# A nanobody against an Xre-like antitoxin domain

The target is an antitoxin Xre-like helix-turn-helix domain-containing protein from Alteromonadaceae, possibly just one domain of it.

Target sequence: MTRHDRTVEQPEQFDTAQVAKTSLKVFFNICDKWGLNTDEALRLMGEPSRDTFTKWKQGGATKLTQDQLARVSITLGVYKALRLLFPTTEQAHGWINKPSTHFGGKPAREYFCIGNLTNMLDLRKYLDSVIHSN

Starting nanobody: QVQLQESGGGLVQAGGSLRLSCAASAALFSAFLSGWYRQAPGKERAAAAAAVDDDYTFAADSVKGRFTISRDNAKNTVYLQMNSLKPEDTAVYYCAALGLGYGVYFYWGQGTQVTVSS

Predicted complex (target, then binder):
Amino acid sequence: MTRHDRTVEQPEQFDTAQVAKTSLKVFFNICDKWGLNTDEALRLMGEPSRDTFTKWKQGGATKLTQDQLARVSITLGVYKALRLLFPTTEQAHGWINKPSTHFGGKPAREYFCIGNLTNMLDLRKYLDSVIHSN
Amino acid sequence: QVQLQESGGGLVQAGGSLRLSCAASAALFSAFLSGWYRQAPGKERAAAAAAVDDDYTFAADSVKGRFTISRDNAKNTVYLQMNSLKPEDTAVYYCAALGLGYGVYFYWGQGTQVTVSS
């Protein structure tokens, strides 16, 4: 680490409670934009207890595991990719709910919200490939 | 290397306004989350405002209606417009972003001092 490197924060400089609260607030807002129900959001986050999930919604998180942070990151990556691919927010927010040939005629939401990391990463990688193909 | 650089802090009288700027590298500006945190003397760093995109922003209850976060995609810059400033708004203000890699990193700037005098 150099003294001017701000791209990676050391653990002792990292406000883990503020990271957790901000990450979850964004995650829940994305879930709302996509119209996800509570069970879907639980699966995306690796199925924490319902008591933990309720605490998170109330802004009471103090720390997320690396797995949970990765799940937020993948979800946000999908959101940002859709915002890049579509000219309107309505189209971007709606796409996950529409039938997709790539997912066998079913909405990507069904595939993504199974909640295993492989499926979540597959959707993110698919959207990245669509962006790069133009 | 991704970087965040805050500017626009300073001394202002109560009731005044300041606009903070956060210049981000292109890689970090493409990160999904930008936000402003502040740390008053003797207090923990706390969120002041954050944005997912132009349509969804969040503000702490103490600053709602007074602080507005916005983005300028052409300049890779995030702004915090602070109006009706109060002495209790005195703090170091930090720009922050949550990185979107296959790892997750939370990035901070160096901070900019805002001092609101009575």
């Amino acid at each position: 680490m150099t003294r001017h490197d701000r791209t990676v924060e050391q653990p002792e400089q990292f406000d883990t409670a503020q990271v957790a609260k901000t990450s979850l607030k964004v995650f829940f807002n994305i879930c709302d934009k996509w119209g996800l129900n509570t069970d879907e959001a639980l699966r995306l986050m690796g199925e924490p207890s319902r008591d933990t999930f309720t605490k998170w919604k109330q802004g009471g998180a103090t720390k997320l595991t690396q797995d949970q942070l990765a799940r937020v990151s993948i979800t946000l990556g999908v959101y940002k990719a859709l915002r890049l691919l579509f000219p309107t927010t309505e189209q971007a927010h709606g796409w996950i709910n529409k039938p997709s040939t790539h997912f066998g005629g079913k909405p990507a939401r069904e595939y993504f919200c199974i909640g295993n990391l492989t499926n979540m990463l597959d959707l993110r990688k698919y959207l990245d490939s669509v962006i790069h193909s133009n | 290397q991704v970087q965040l650089q805050e500017s626009g802090g300073g001394l202002v009288q109560a009731g005044g306004s300041l606009r903070l700027s956060c210049a981000a590298s292109a890689a970090l500006f493409s990160a999904f989350l930008s936000g402003w945190y502040r740390q008053a003397p003797g207090k923990e760093r706390a969120a002041a405002a954050a944005a997912v995109d132009d349509d969804y922003t969040f503000a702490a209850d103490s600053v709602k209606g007074r602080f507005t976060i916005s983005r300028d995609n052409a300049k890779n810059t995030v702004y915090l417009q602070m109006n009706s400033l109060k002495p209790e708004d005195t703090a170091v203000y930090y720009c922050a972003a949550l990185g979107l890699g296959y790892g997750v990193y939370f990035y901070w700037g160096q901070g900019t001092q805002v001092t609101v005098s009575s």

The site is mostly helical. It combines the target's hydrophobic Val19, Val26, Leu69, Leu76 and Tyr79 with its positively charged Lys25, Lys33, Lys80 and Arg83. Residues are numbered sequentially along each chain, not by an antibody scheme.

Every structure and outcome here is a computed prediction, with no binding experiment behind it. Each variant mutates the incumbent, the best nanobody so far, and is compared with it.

## The loops across the site

Is predicted binding diminished by Ala31 to Glu, Phe58 to Gln and Leu98 to Ser together?

Result: Yes, diminished. In the incumbent, Ala31's backbone hydrogen-bonds to target Lys80, Phe58 rests against target Lys25 and Asn29, and Leu98 grazes target Ser23 and Leu76. The variant cannot be placed reliably. Losing hydrophobic surface may hurt, but no single mutation can be blamed.

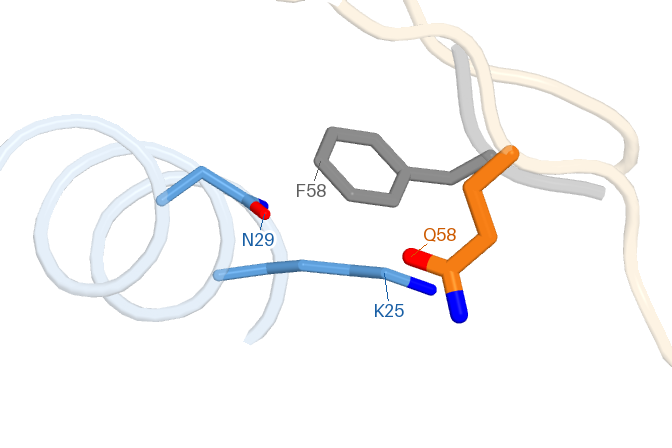
Phe58 to Gln near target Lys25 and Asn29, overlaid on the earlier pose, with the old side chain gray, the new one orange and target residues blue. Only one of the repeated predictions is pictured each time, with dashes for its possible hydrogen bonds; a bond that most other predictions lack is treated as absent in the text.

Which is predicted to bind more strongly, the incumbent or a variant with Asp53 to Met, Phe106 to Tyr and Tyr107 to Arg?

Result: The incumbent. Its Asp53 hydrogen-bonds to target Tyr79 and forms a salt bridge with target Arg83, while Phe106 lies against target Phe14 and Val19, and Tyr107 against target Arg6. The variant has no dependable pose. Removing an acid beside one arginine and adding a positive charge beside another are both plausible causes.

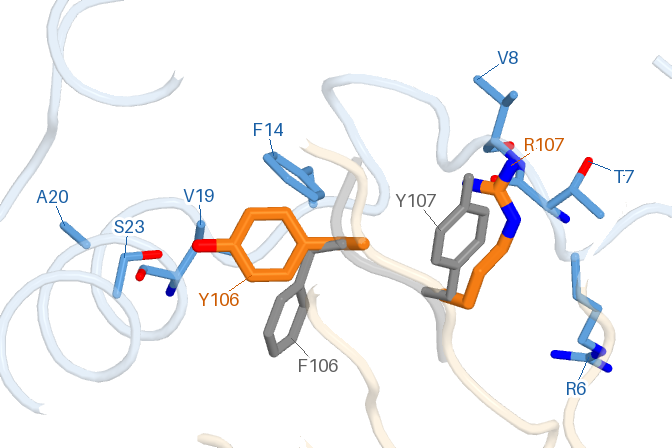
Phe106 to Tyr and Tyr107 to Arg, overlaid on the earlier pose, near target Arg6, Phe14 and Val19.

Is Asp55 to Pro a stronger or weaker binder in the model?

Result: Weaker. Asp55 only brushes target Thr89, yet with proline the binding arrangement becomes uncertain. That slight contact explains little; proline may constrain CDR2, and it removes a negative charge near a basic surface.

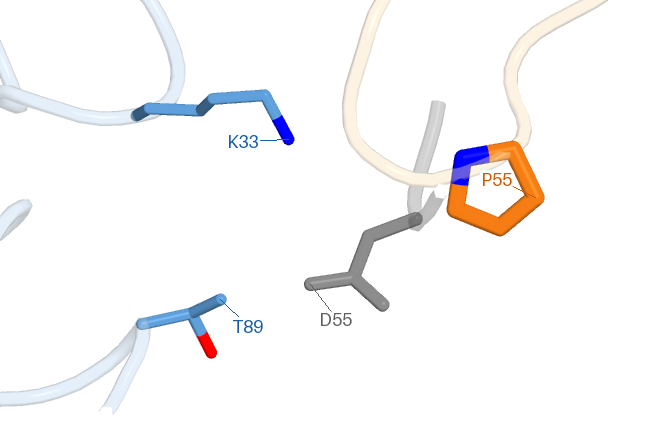
Asp55 to Pro beside target Lys33 and Thr89.

Does Tyr107 to Ser diminish computed binding?

Result: No, it is essentially undiminished. Serine gives up the tyrosine's contact with target Arg6. The nanobody shifts, Val104 gaining contact with target Ala70 and Gly101 losing its backbone hydrogen bond to target Ser73. The ring looks dispensable, but without a gain the starting design stays.

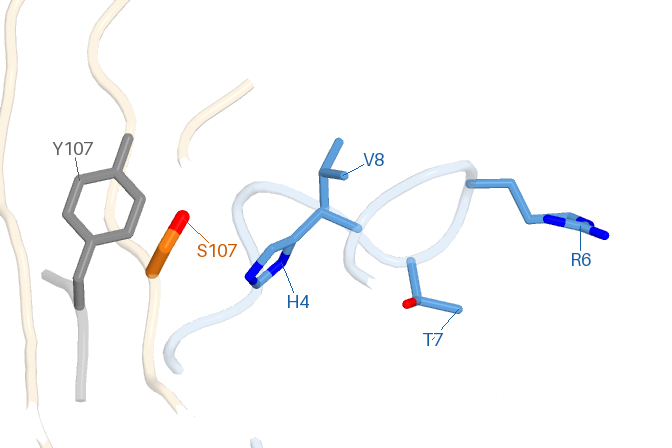
Tyr107 to Ser near target His4, Arg6, Thr7 and Val8.

## Around the target's Val26, Tyr79 and Lys80

Rank Ala31 to Ile, Val52 to Met and Gly99 to Ile, taken together, against the incumbent: which is expected to bind more strongly?

Result: The variant appears stronger, and all three mutations carry forward. Val52 sat against target Val26 and Tyr79; the longer methionine meets Asn29 and Tyr79. Position 31 trades its hydrogen bond for a glancing contact with target Lys80, and position 99 loses its faint contact with target Ser73.

The nanobody also repositions. Its Asp53 and Asp54 gain salt bridges to target Lys80 and Lys33 respectively, and its Arg71 no longer sits near the like-charged Lys80, though CDR3 loses some contacts. Better charge pairing may explain the gain, which belongs to the mutations as a group.

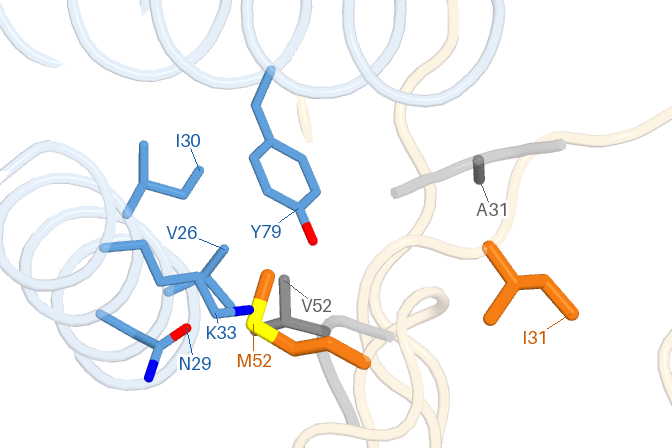
Val52 to Met and Ala31 to Ile, with target Val26, Asn29, Lys33 and Tyr79.

Is Leu33 to Met predicted to bind more strongly or more weakly?

Result: Neither; it is about on par. Methionine keeps leucine's contact with target Val26 and also reaches Thr22. Either hydrophobic side chain seems adequate, and leucine stays.

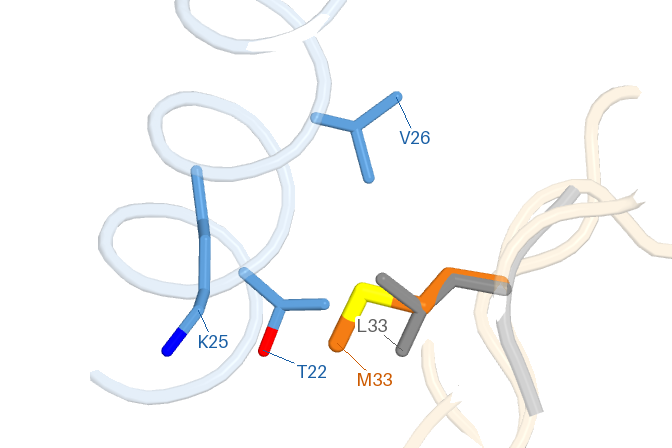
Leu33 to Met beside target Thr22, Lys25 and Val26.

Is modelled binding diminished by Ser30 to Met, Leu98 to Gly and Tyr107 to Trp?

Result: Yes, greatly. In the incumbent, Ser30 skims target Lys80, Tyr107 has no lasting contact, and Leu98 now nestles against target Thr22 and Val26. No convincing pose emerges for the variant. Glycine would remove that packing and loosen the backbone, making it a suspect, though it is not tested alone.

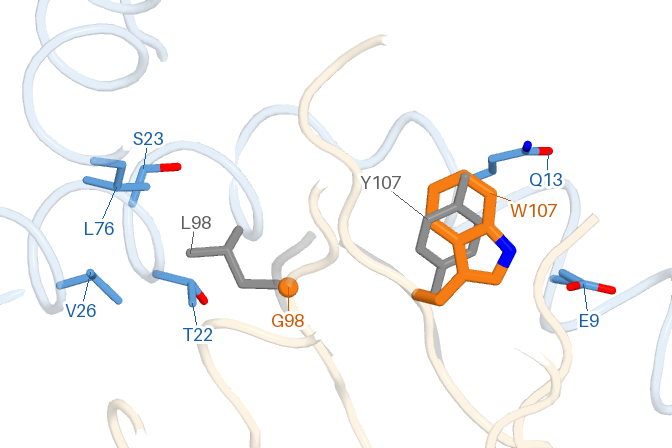
Tyr107 to Trp and Leu98 to Gly, overlaid on the earlier pose, with target Glu9, Gln13, Thr22 and Val26.

Rank Phe32 to Tyr against the incumbent: which has the stronger predicted binding?

Result: The incumbent. Phe32 sits among target Val26, Leu76, Tyr79 and Lys80, and the tyrosine variant cannot be positioned with confidence. The added hydroxyl may make an already large side chain too long for this spot.

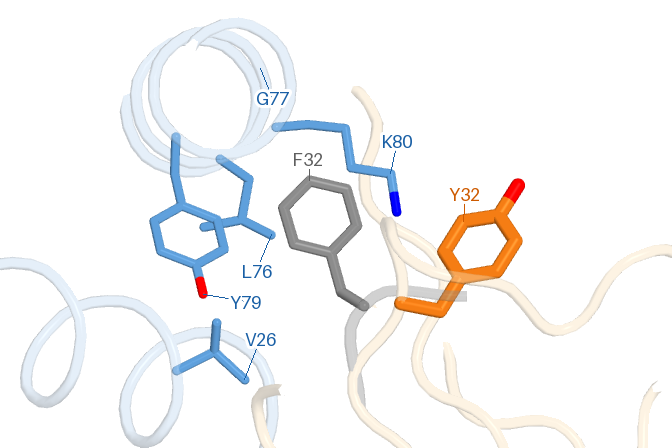
Phe32 to Tyr, overlaid on the earlier pose, among target Val26, Leu76, Tyr79 and Lys80.

Is Asp53 to Lys computed to be a stronger or weaker binder?

Result: Much weaker. Asp53 forms salt bridges with target Lys80 and Arg83, and hydrogen-bonds to Tyr79 and, through a backbone contact, Arg83. With lysine, no reliable complex is predicted. Reversing the charge probably turns attraction into repulsion.

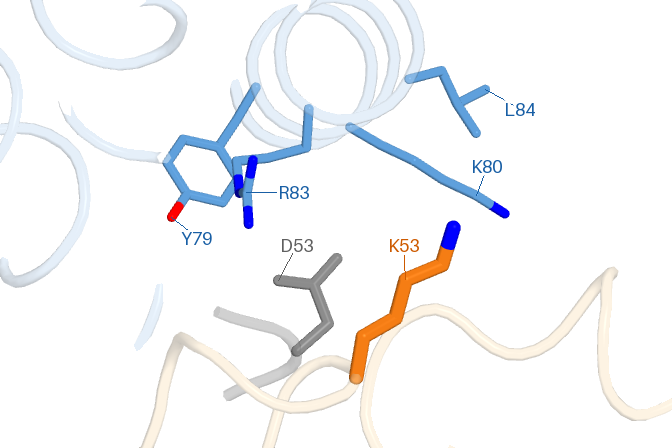
Asp53 to Lys beside target Tyr79, Lys80 and Arg83.

## CDR2 and CDR1 beside the lysines

Does Tyr56 to Val diminish expected binding?

Result: No, it enhances it, and this variant becomes the incumbent. Tyrosine lay against target Asn29; valine, though smaller, touches Asn29, Lys33 and Tyr79. As the pose adjusts, Met52 exchanges target Asn29 for Leu76, and Asp54 gains a salt bridge to target Arg83. Asp53 settles against target Tyr79 but loses its bridge to Lys80, while Phe32 leaves that tyrosine. A compact side chain may let CDR2 seat more snugly.

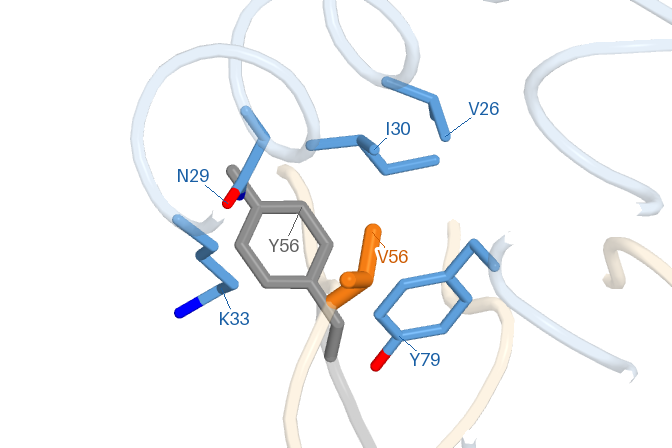
Tyr56 to Val, with the old binder overlaid on the new pose, near target Asn29, Lys33 and Tyr79.

Which does the model rank as the stronger binder, Phe32 to Asp or the incumbent?

Result: The variant appears stronger and takes over. By now Phe32 leans only on target Gly77 and Lys80. Aspartate forms a salt bridge with that lysine, and the pose moves again. Unlike the tyrosine tried earlier, it is short and charged, which probably suits this neighbor, although the two were tested in different incumbents.

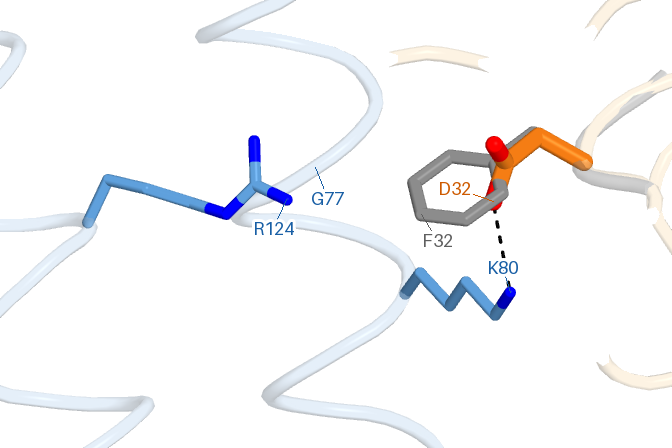
Phe32 to Asp near target Gly77, Lys80 and Arg124.

## The CDR3 edge

Is Tyr102 to Leu a stronger or weaker predicted binder?

Result: Neither, about level, so tyrosine stays. Tyr102 touched target Leu121 in the starting design, but here neither side chain holds a contact. A backbone hydrogen bond between binder Arg45 and target Gln18 disappears at no evident cost.

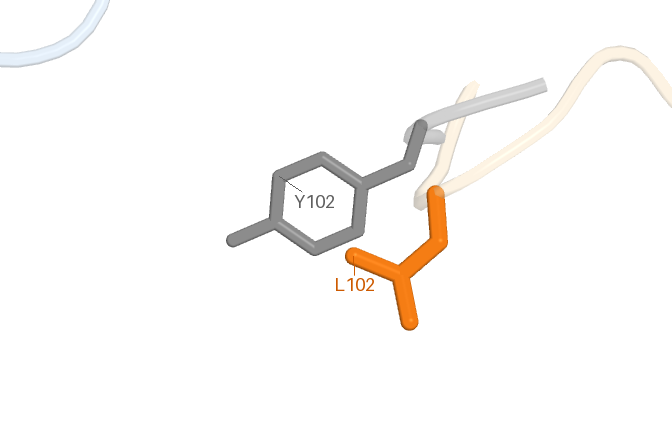
Tyr102 to Leu, with no target residue close enough to draw.

Is computed binding diminished in the Tyr107 to Gly variant?

Result: No, it is about the same, and the incumbent remains. Neither residue engages the target consistently. The pose shifts: binder Leu33, Met52 and Leu100 gain contacts with target Thr22, Lys80 and Ser73 respectively, while binder Thr57 loses a backbone hydrogen bond to target Asn29. As with serine, the ring appears optional.

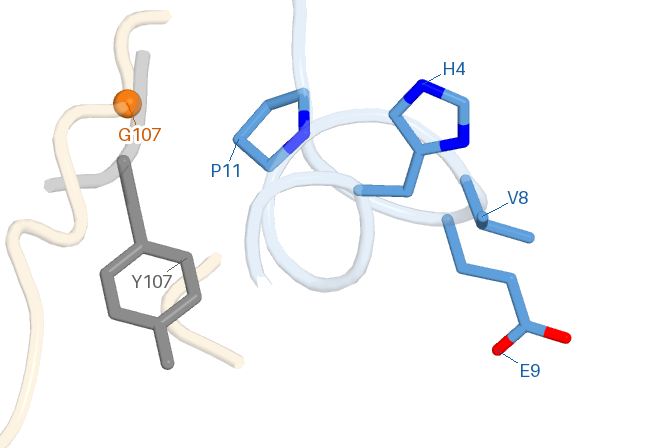
Tyr107 to Gly near target His4, Val8, Glu9 and Pro11.

## CDR2 along the helices

Rank Phe58 to Val against the incumbent: which is predicted to bind more strongly?

Result: The variant looks stronger and becomes the incumbent. Phenylalanine rested on target Lys25; valine touches both Lys25 and Val26. Neighboring binder Ala59 gains a backbone hydrogen bond to that lysine, while binder Arg45 loses its bond to target Gln18. Valine may allow a closer approach while staying hydrophobic, unlike the earlier glutamine, whose own effect was never isolated.

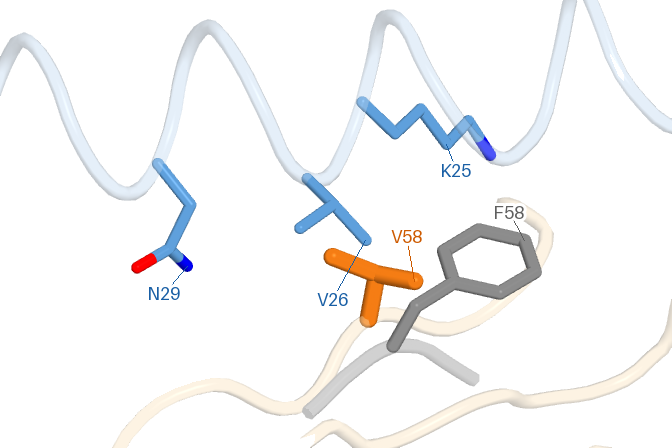
Phe58 to Val beside target Lys25, Val26 and Asn29.

Is Asp53 to Gln expected to be a stronger or weaker binder?

Result: Far weaker, so aspartate stays. Glutamine merely lies against target Lys80, giving up the contacts with Tyr79 and the salt bridge to Arg83. The nanobody shifts, and its Asp54 and Asp55 lose their bridges to target Arg83 and Lys33 respectively. Polarity alone seems insufficient: the short acid appears to hold this stretch of CDR2 in place.

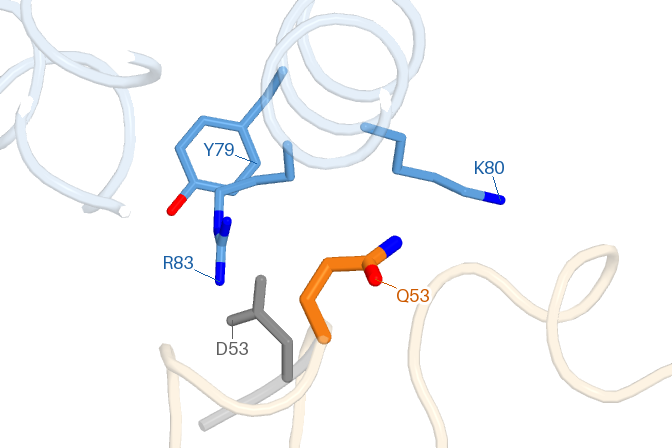
Asp53 to Gln beside target Tyr79, Lys80 and Arg83.

## What this target wants

The best design carries Ala31 to Ile, Phe32 to Asp, Val52 to Met, Tyr56 to Val, Phe58 to Val and Gly99 to Ile. Its predicted binding is far better than the starting nanobody's, with moderate confidence in the modelled interface.

Best design: QVQLQESGGGLVQAGGSLRLSCAASAALFSIDLSGWYRQAPGKERAAAAAAMDDDVTVAADSVKGRFTISRDNAKNTVYLQMNSLKPEDTAVYYCAALILGYGVYFYWGQGTQVTVSS

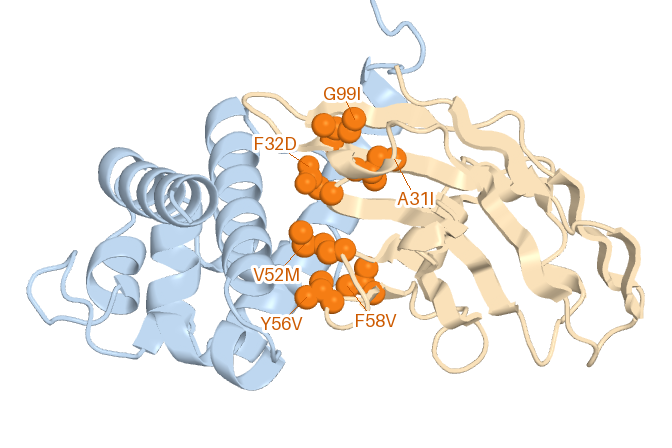
The whole final complex, with the target pale blue, the binder pale orange and side chains that differ from the start as orange spheres.

The predictions favor acids facing the target's basic residues. Binder Asp32 pairs with target Lys80, Asp53 and Asp54 with target Arg83, and Asp55 with target Lys33 and Arg83. Asp55 also hydrogen-bonds to target Tyr79 and His93. Position 53 has the clearest requirement, since every variant replacing its aspartate fares worse.

They also favor aliphatic side chains against the helices: compact valines at binder positions 56 and 58, leucine or methionine at 33, and Met52 across target Val26, Leu76 and Tyr79, though its separate contribution is unknown. Binder Tyr37, Leu100, Val104 and Phe106 complete the interface at target Thr22, Leu76, Leu69 and Val19 respectively, but none was tested alone.

The predictions argue against lysine or glutamine at binder position 53, proline at 55, tyrosine at 32 and, more tentatively, shrinking Leu98. Smaller side chains at 102 and 107 make little predicted difference.